User: One glutamate on this target is cradled by a whole run of nanobody backbone. The target is an archaeal protein containing the signal recognition particle SRP54 helical bundle domain.

Target sequence: MALEGLSRGIFRSLGFLRSKRRLDEDELKEMTKSLRRALQEADFNVRQTKEIVERLEDRMREEEPRPGLDLQTHAMNILYMELV

Starting nanobody: QVQLVESGGGLVQAGGSLRLACIASGRTSSIPRMAWFRQAPGKEREFVAAIGLTIGKTYYGESVKGRFTISRDNAKNTVYLQMNRLKPEDTAVYFCAATKRVGIRVSDENEYNFWGQGTQVTVSS

Computed backbone of the complex, before any changes:
Amino acid sequence: MALEGLSRGIFRSLGFLRSKRRLDEDELKEMTKSLRRALQEADFNVRQTKEIVERLEDRMREEEPRPGLDLQTHAMNILYMELV
Amino acid sequence: QVQLVESGGGLVQAGGSLRLACIASGRTSSIPRMAWFRQAPGKEREFVAAIGLTIGKTYYGESVKGRFTISRDNAKNTVYLQMNRLKPEDTAVYFCAATKRVGIRVSDENEYNFWGQGTQVTVSS
């Protein structure tokens, strides 16, 4: 399966980030709830899902977005790197 | 809810070194990042360095890159700033800062919610 199709579904599930400039911890957890659900629907097992979500959370906490990049796209860029 | 206390400032000759420490206390769980800023008299506050408290990713201001090293000891809730090859231009009050915000520009002082009182660093010619 091409990552582009999977990425599109996951990108859509993170749509609430489109209006955000920054996140607090509660919002980060809401992001990862949406992501966990999308990964499970894409047949990632519990272990794979946990690893992906935890790495995304940590990188979201510490990596600044590139200038001009919205948070939805920033999260997807990080996630793409974790899936490849 | 988070208190930050800086230490290690002082007077040093140009070319010398100092090590600053910032001890965090209070509700420190889930702090993703701490940083150092500095302010010289008559100047705006300037970003110096930041470190993430989970992975440890670091960022440096251009004027200090290669001379300063930020590090952490999570067990002690402490962040350090090792300052080498100090110049008179490094003279400033150095502030420790922390934020619970995610997805921020690390050099934007307005994103940091918690600040220490500052410690004076003076570099003589």

Where does that glutamate sit?

Advisor: It is target Glu62, at a helix end, hydrogen-bonded to the backbone of nanobody residues 53 to 57. Numbering is sequential along each chain, not by an antibody scheme. However believable, the structures and binding effects here are computed, not measured. Each candidate changes the incumbent, the best nanobody so far.

User: Thr54 in CDR2 packs against target Asp58, and its backbone bonds to Glu62. Would T54R outcompete the incumbent?

Advisor: Plausibly not; they are predicted to be about even, so the incumbent stays. Arg54 keeps both contacts but lies near target Arg61, where repulsion may offset any attraction to Asp58.

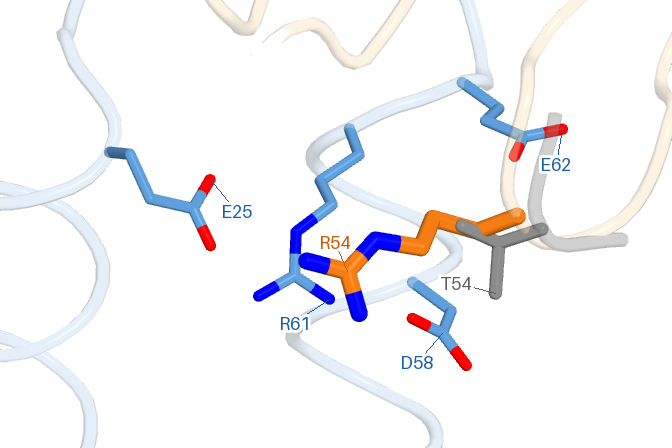
T54R (old side chain gray, new orange) beside target Asp58, Arg61 and Glu62 (blue). Throughout, dashed lines are the polar contacts of just the one model drawn; the description keeps to bonds found in a majority of the models.

User: In CDR3, Arg101 lies against target Arg22, Val102 touches target Leu23, Leu28, Met60 and Arg61, and Asn113 has no lasting contact. What would you expect from R101I, V102I and N113D?

Advisor: Stronger predicted binding, making this the incumbent. Ile101 packs on Arg22 without repelling it, Ile102 keeps valine's contacts, and Asp113 forms a salt bridge with Arg22. Better charge matching and fuller packing may both contribute.

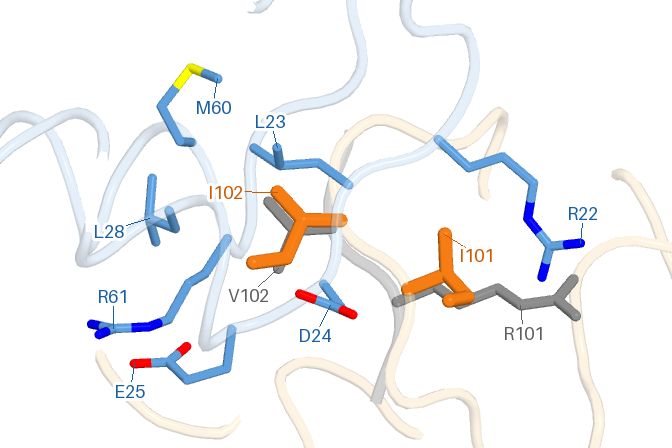
V102I and R101I near target Arg22, Leu23, Leu28 and Met60.

User: Ile102 occupies that largely hydrophobic patch, Val106 touches target Glu64, and Glu111 pairs with target Arg22. Do I102W, V106E and E111W weaken binding?

Advisor: Yes, the prediction is far weaker, with no reliable bound arrangement. Tryptophan's bulk, an acid beside Glu64 or the removed salt bridge could each be responsible.

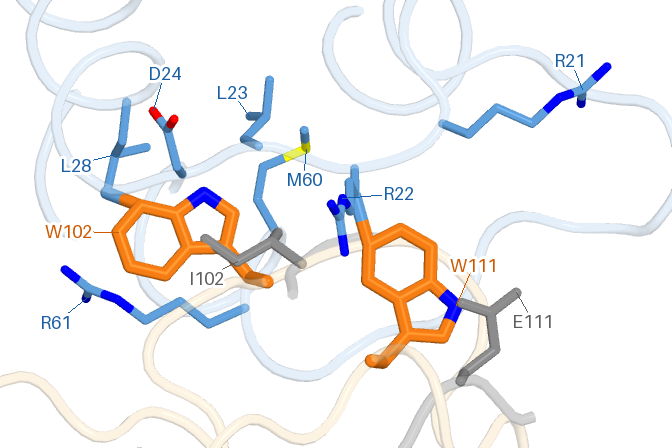
I102W and E111W near target Arg22, Leu23 and Leu28.

User: Gly52 grazes target Glu62, Ile101 rests on Arg22, and Arg105 forms a salt bridge with Glu64. Do G52S, I101L and R105Y improve complementarity?

Advisor: No, predicted binding worsens. Ser52 bonds to Glu62 and Leu101 still meets Arg22, but Tyr105 packs on Glu64 without the charge pairing. That loss may matter, though contacts around Glu62 also rearrange.

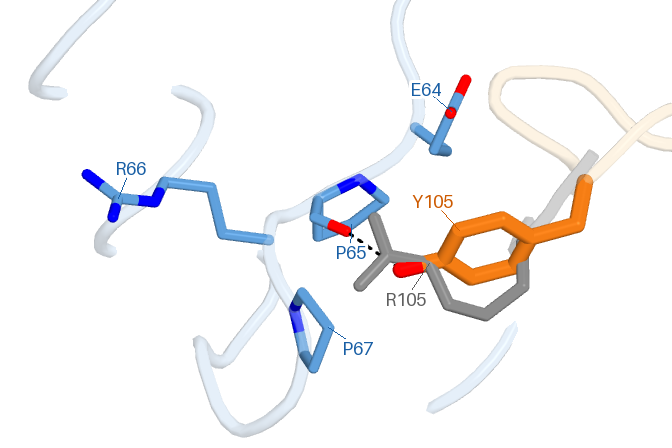
R105Y beside target Glu64 and Pro65.

User: Arg33 in CDR1 bonds to the target backbone at Arg61 and Glu62, while Ile55 packs on target Asp58, Arg59 and Glu62. Would R33Y with I55V beat the incumbent?

Advisor: No, it is predicted to lose. Tyr33 keeps those bonds, while Val55 no longer reaches Arg59. Losing a positive charge near Glu62 could hurt, but the two changes are not separated.

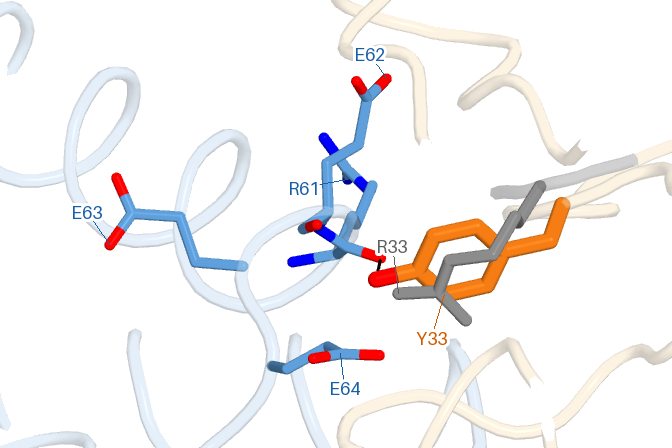
R33Y beside target Arg61 and Glu62.

User: Ile101 packs on target Arg22. What should I101V alone do to binding?

Advisor: Probably nothing, by the prediction, so isoleucine stays. Val101 also reaches Arg22, suggesting that the extra methyl adds little.

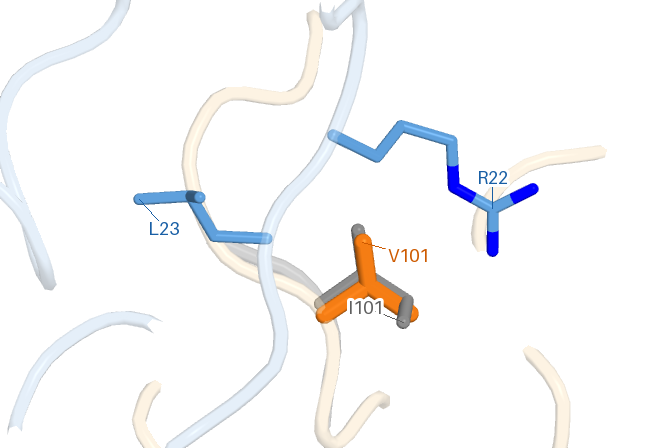
I101V near target Arg22 and Leu23.

User: Tyr59 bonds to the target backbone at Glu62 and Glu64, while Ile101 and Glu111 engage Arg22. Do Y59G, I101S and E111S make a weaker binder?

Advisor: No, predicted binding is about unchanged, and the incumbent holds. Gly59 loses contact and Ser111 only brushes Arg22, but Ser101 hydrogen-bonds to that arginine and Ile104 packs against it, perhaps compensating.

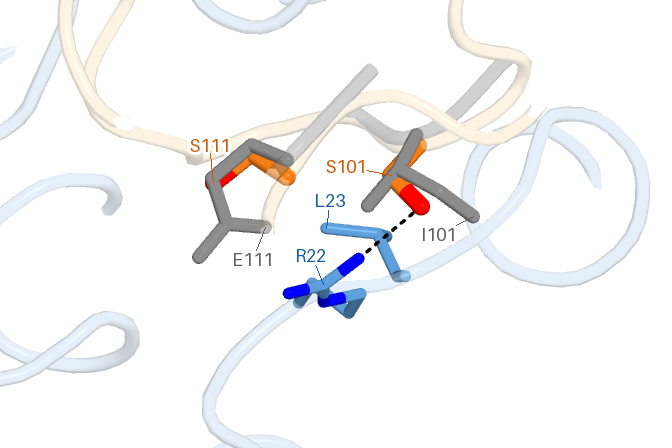
I101S and E111S near target Arg22.

User: Ser30 touches target Glu25, and Leu53's backbone bonds to Glu62. Do S30T and L53S improve the fit?

Advisor: No, modelled binding stays about level, and neither is kept. Thr30 loses the apparently dispensable Glu25 contact, while Ser53 preserves the backbone bond.

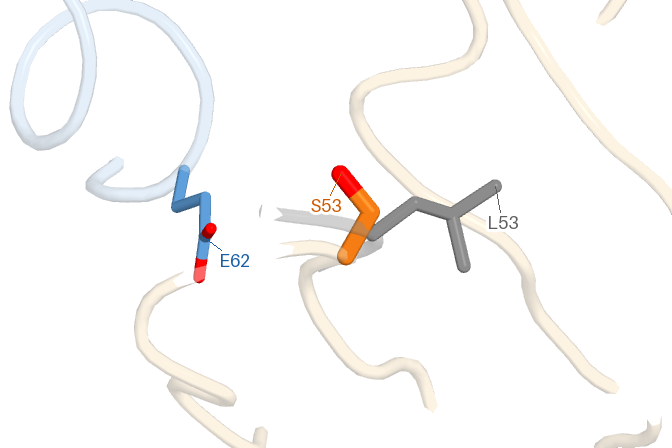
L53S beside target Glu62.

User: Val106 packs on target Glu64 and bonds to it through its backbone. Would V106K outcompete the incumbent?

Advisor: No, it is predicted to lose badly, with no dependable pose. Although lysine complements the nearby acids in charge, this spot probably needs a compact, nonpolar side chain.

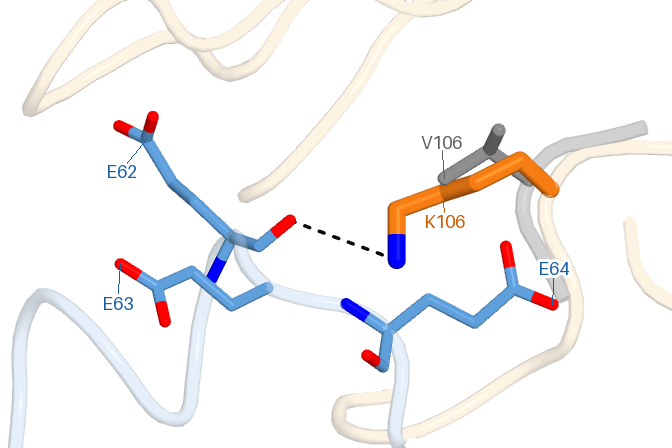
V106K near target Glu62, Glu63 and Glu64.

User: Leu53 meets target Glu62 through its backbone. What would you expect from L53N?

Advisor: Little predicted effect, so leucine remains. Asn53 keeps the bond, as serine does, suggesting that this side chain matters little.

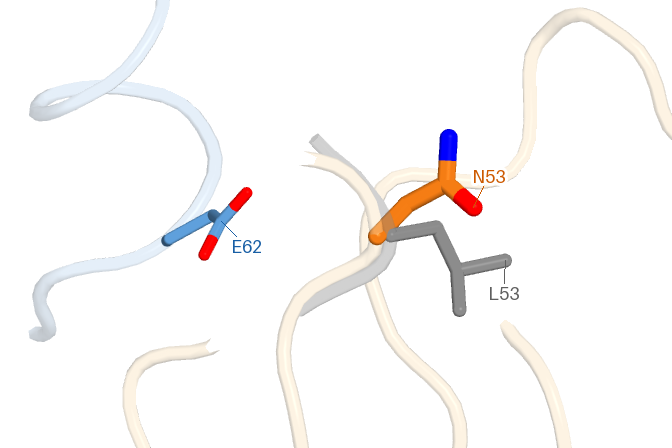
L53N beside target Glu62.

User: Thr54 and Lys57 both hydrogen-bond to target Glu62, and Lys57 touches Glu63. Do T54S and K57I weaken binding?

Advisor: No, they are predicted to strengthen it, and both enter the incumbent. The backbone bonds persist, and Ile57 packs on Glu62 as well as Glu63. Nonpolar cover may shelter those bonds, though serine could also contribute.

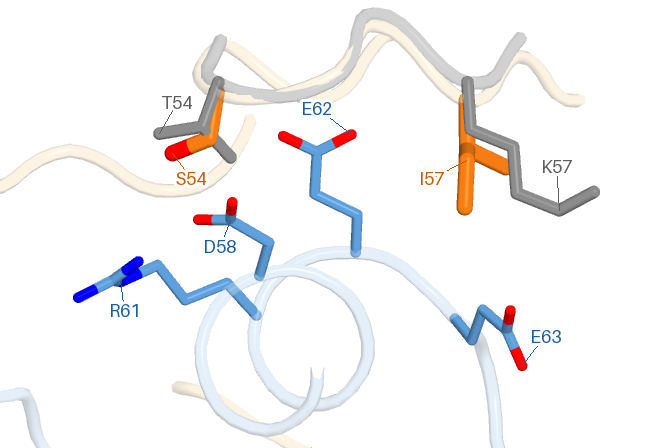
T54S and K57I near target Asp58, Glu62 and Glu63.

User: Gly52 skims target Glu62, and Gly56's backbone bonds to it. Do G52K and G56N improve complementarity?

Advisor: No, predicted binding is far worse, and no convincing complex emerges. Added side chains may crowd Glu62 or distort the turn around it.

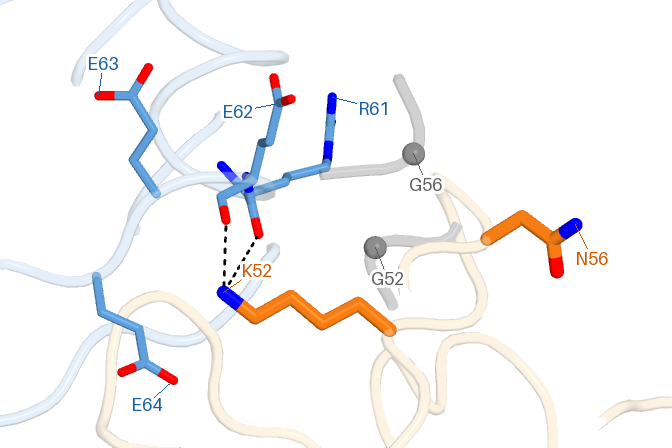
G52K and G56N around target Glu62.

User: Gly56 bonds to target Glu62, Ile102 sits against Leu23 and Leu28, and Val106 meets Glu64. Would G56L, I102W and V106H together beat the incumbent?

Advisor: No, the prediction is much worse, without a trustworthy pose. All three add bulk at close contacts, so crowding is plausible, but no single culprit stands out.

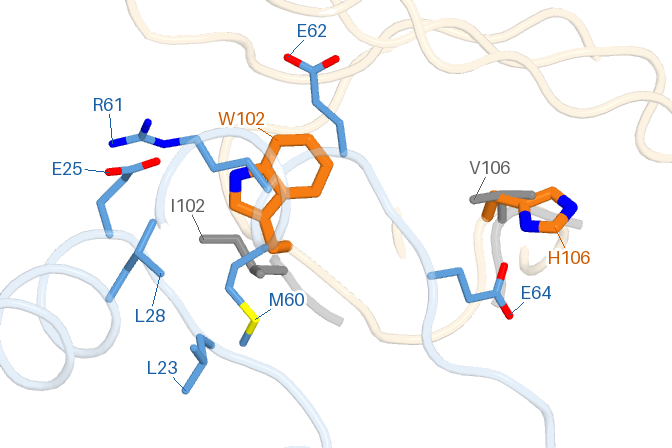
I102W and V106H near target Leu23, Leu28 and Glu64.

User: Ile104 only brushes target Arg22, Glu64 and Pro65. What should I104S do?

Advisor: Probably nothing to predicted binding, and it is not adopted. Ser104 just grazes Glu64, consistent with a peripheral position.

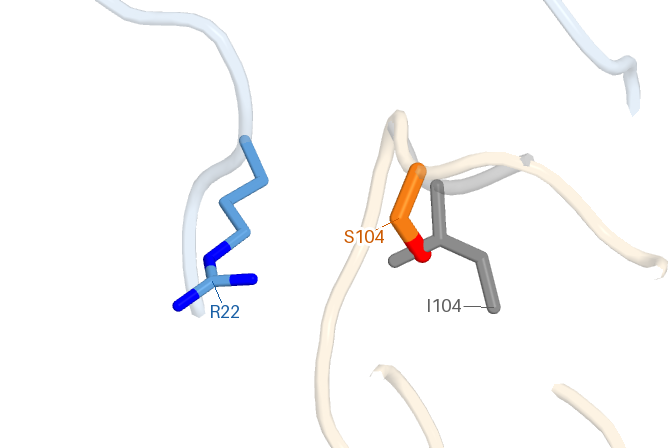
I104S near target Arg22.

User: Ser54's backbone bonds to target Glu62, and Ile102 packs on Leu23, Leu28, Met60 and Arg61. Do the reversions S54T and I102V weaken binding?

Advisor: Yes, as modelled. Thr54 touches Asp58, but Val102 falls short of Leu28. Poorer filling of the hydrophobic patch is a likely cause, though threonine may share the blame.

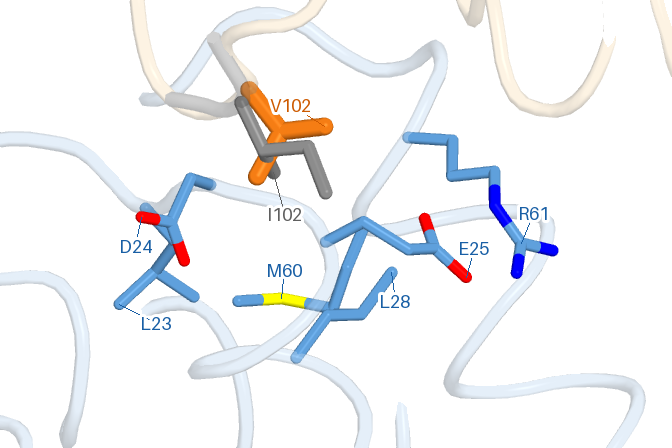
I102V near target Leu23, Leu28 and Met60.

User: Ile101 packs only on target Arg22. Does I101M improve the fit?

Advisor: Yes, predicted binding improves, giving a new incumbent. Met101 spans target Arg22, Leu23 and Asp24, probably because its longer, flexible chain can follow that loop. Nanobody Glu111 also gains a salt bridge with target Arg21.

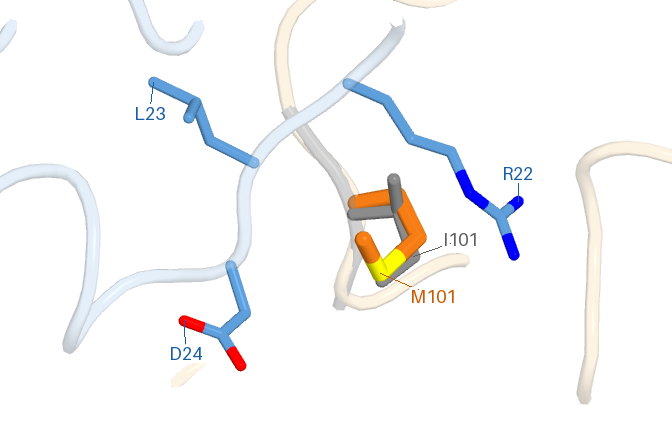
I101M along target Arg22, Leu23 and Asp24.

User: Ile102 fills the hydrophobic patch, Gly103 skirts target Arg21, Met60, Pro65 and Leu71, and Arg105 engages Glu64 and Pro65. Would I102V, G103L and R105Y outcompete the incumbent?

Advisor: No, they are predicted to lose heavily. Val102 misses Leu28 and Met60, while Leu103 and Tyr105 hardly touch the target. Leucine may push CDR3 out of its seat.

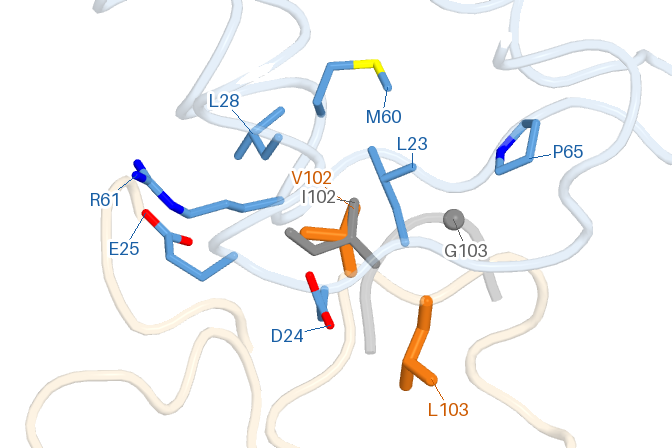
I102V and G103L near target Leu23, Met60 and Pro65.

User: From those same contacts, what would you expect of I102T, G103L and R105Y?

Advisor: Far weaker predicted binding. Leu103 now packs on target Leu23, Met60 and Leu71, and Tyr105 on Glu64, Pro65 and Pro67. However, Thr102 gives up packing on Leu23, Leu28 and Met60, and the Glu64 salt bridge is gone. The new contacts apparently cannot repay those losses.

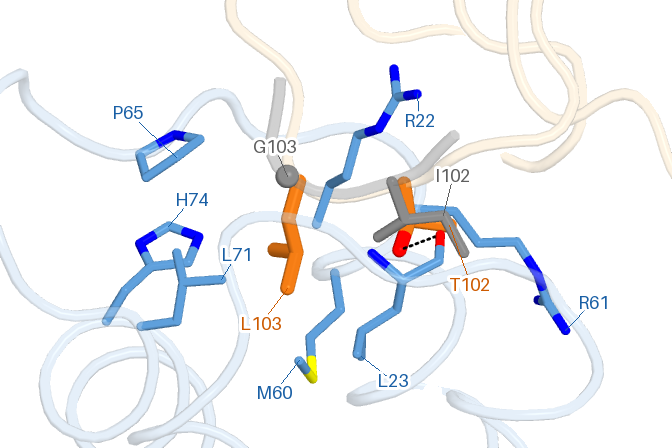
I102T and G103L near target Leu23, Met60 and Leu71.

User: Which design is best overall?

Advisor: The one carrying T54S, K57I, R101M, V102I and N113D, predicted to bind far better than the start, with a confidently modelled interface.

Final sequence: QVQLVESGGGLVQAGGSLRLACIASGRTSSIPRMAWFRQAPGKEREFVAAIGLSIGITYYGESVKGRFTISRDNAKNTVYLQMNRLKPEDTAVYFCAATKMIGIRVSDENEYDFWGQGTQVTVSS

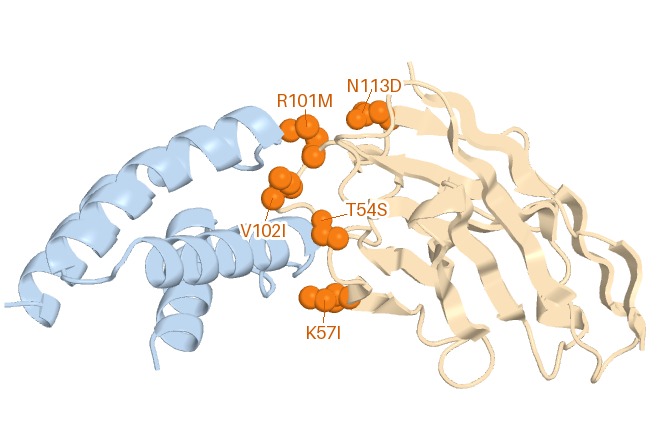
The final complex, with the target pale blue, the nanobody pale orange and changed side chains as orange spheres.

User: What does this target want from a binder?

Advisor: The predictions favor a CDR2 backbone wrapped around target Glu62, with little bulk at nanobody position 52, glycine at 56, and Ser54 together with Ile57. In CDR3, they favor Ile102 against target Leu23, Leu28 and Met60, Met101 along the Arg22 loop, and compact Val106 beside Glu64.

The favored designs also keep Arg33 near target Glu62, Arg105 paired with Glu64, and an acid facing Arg22, although no single change isolates these charges. Nanobody positions 53 and 104 look tolerant. The predictions argue against lysine at 106 and, less directly because the changes come in groups, against tryptophan or smaller residues at 102, tyrosine at 105, and bulky replacements for the glycines at 52, 56 and 103.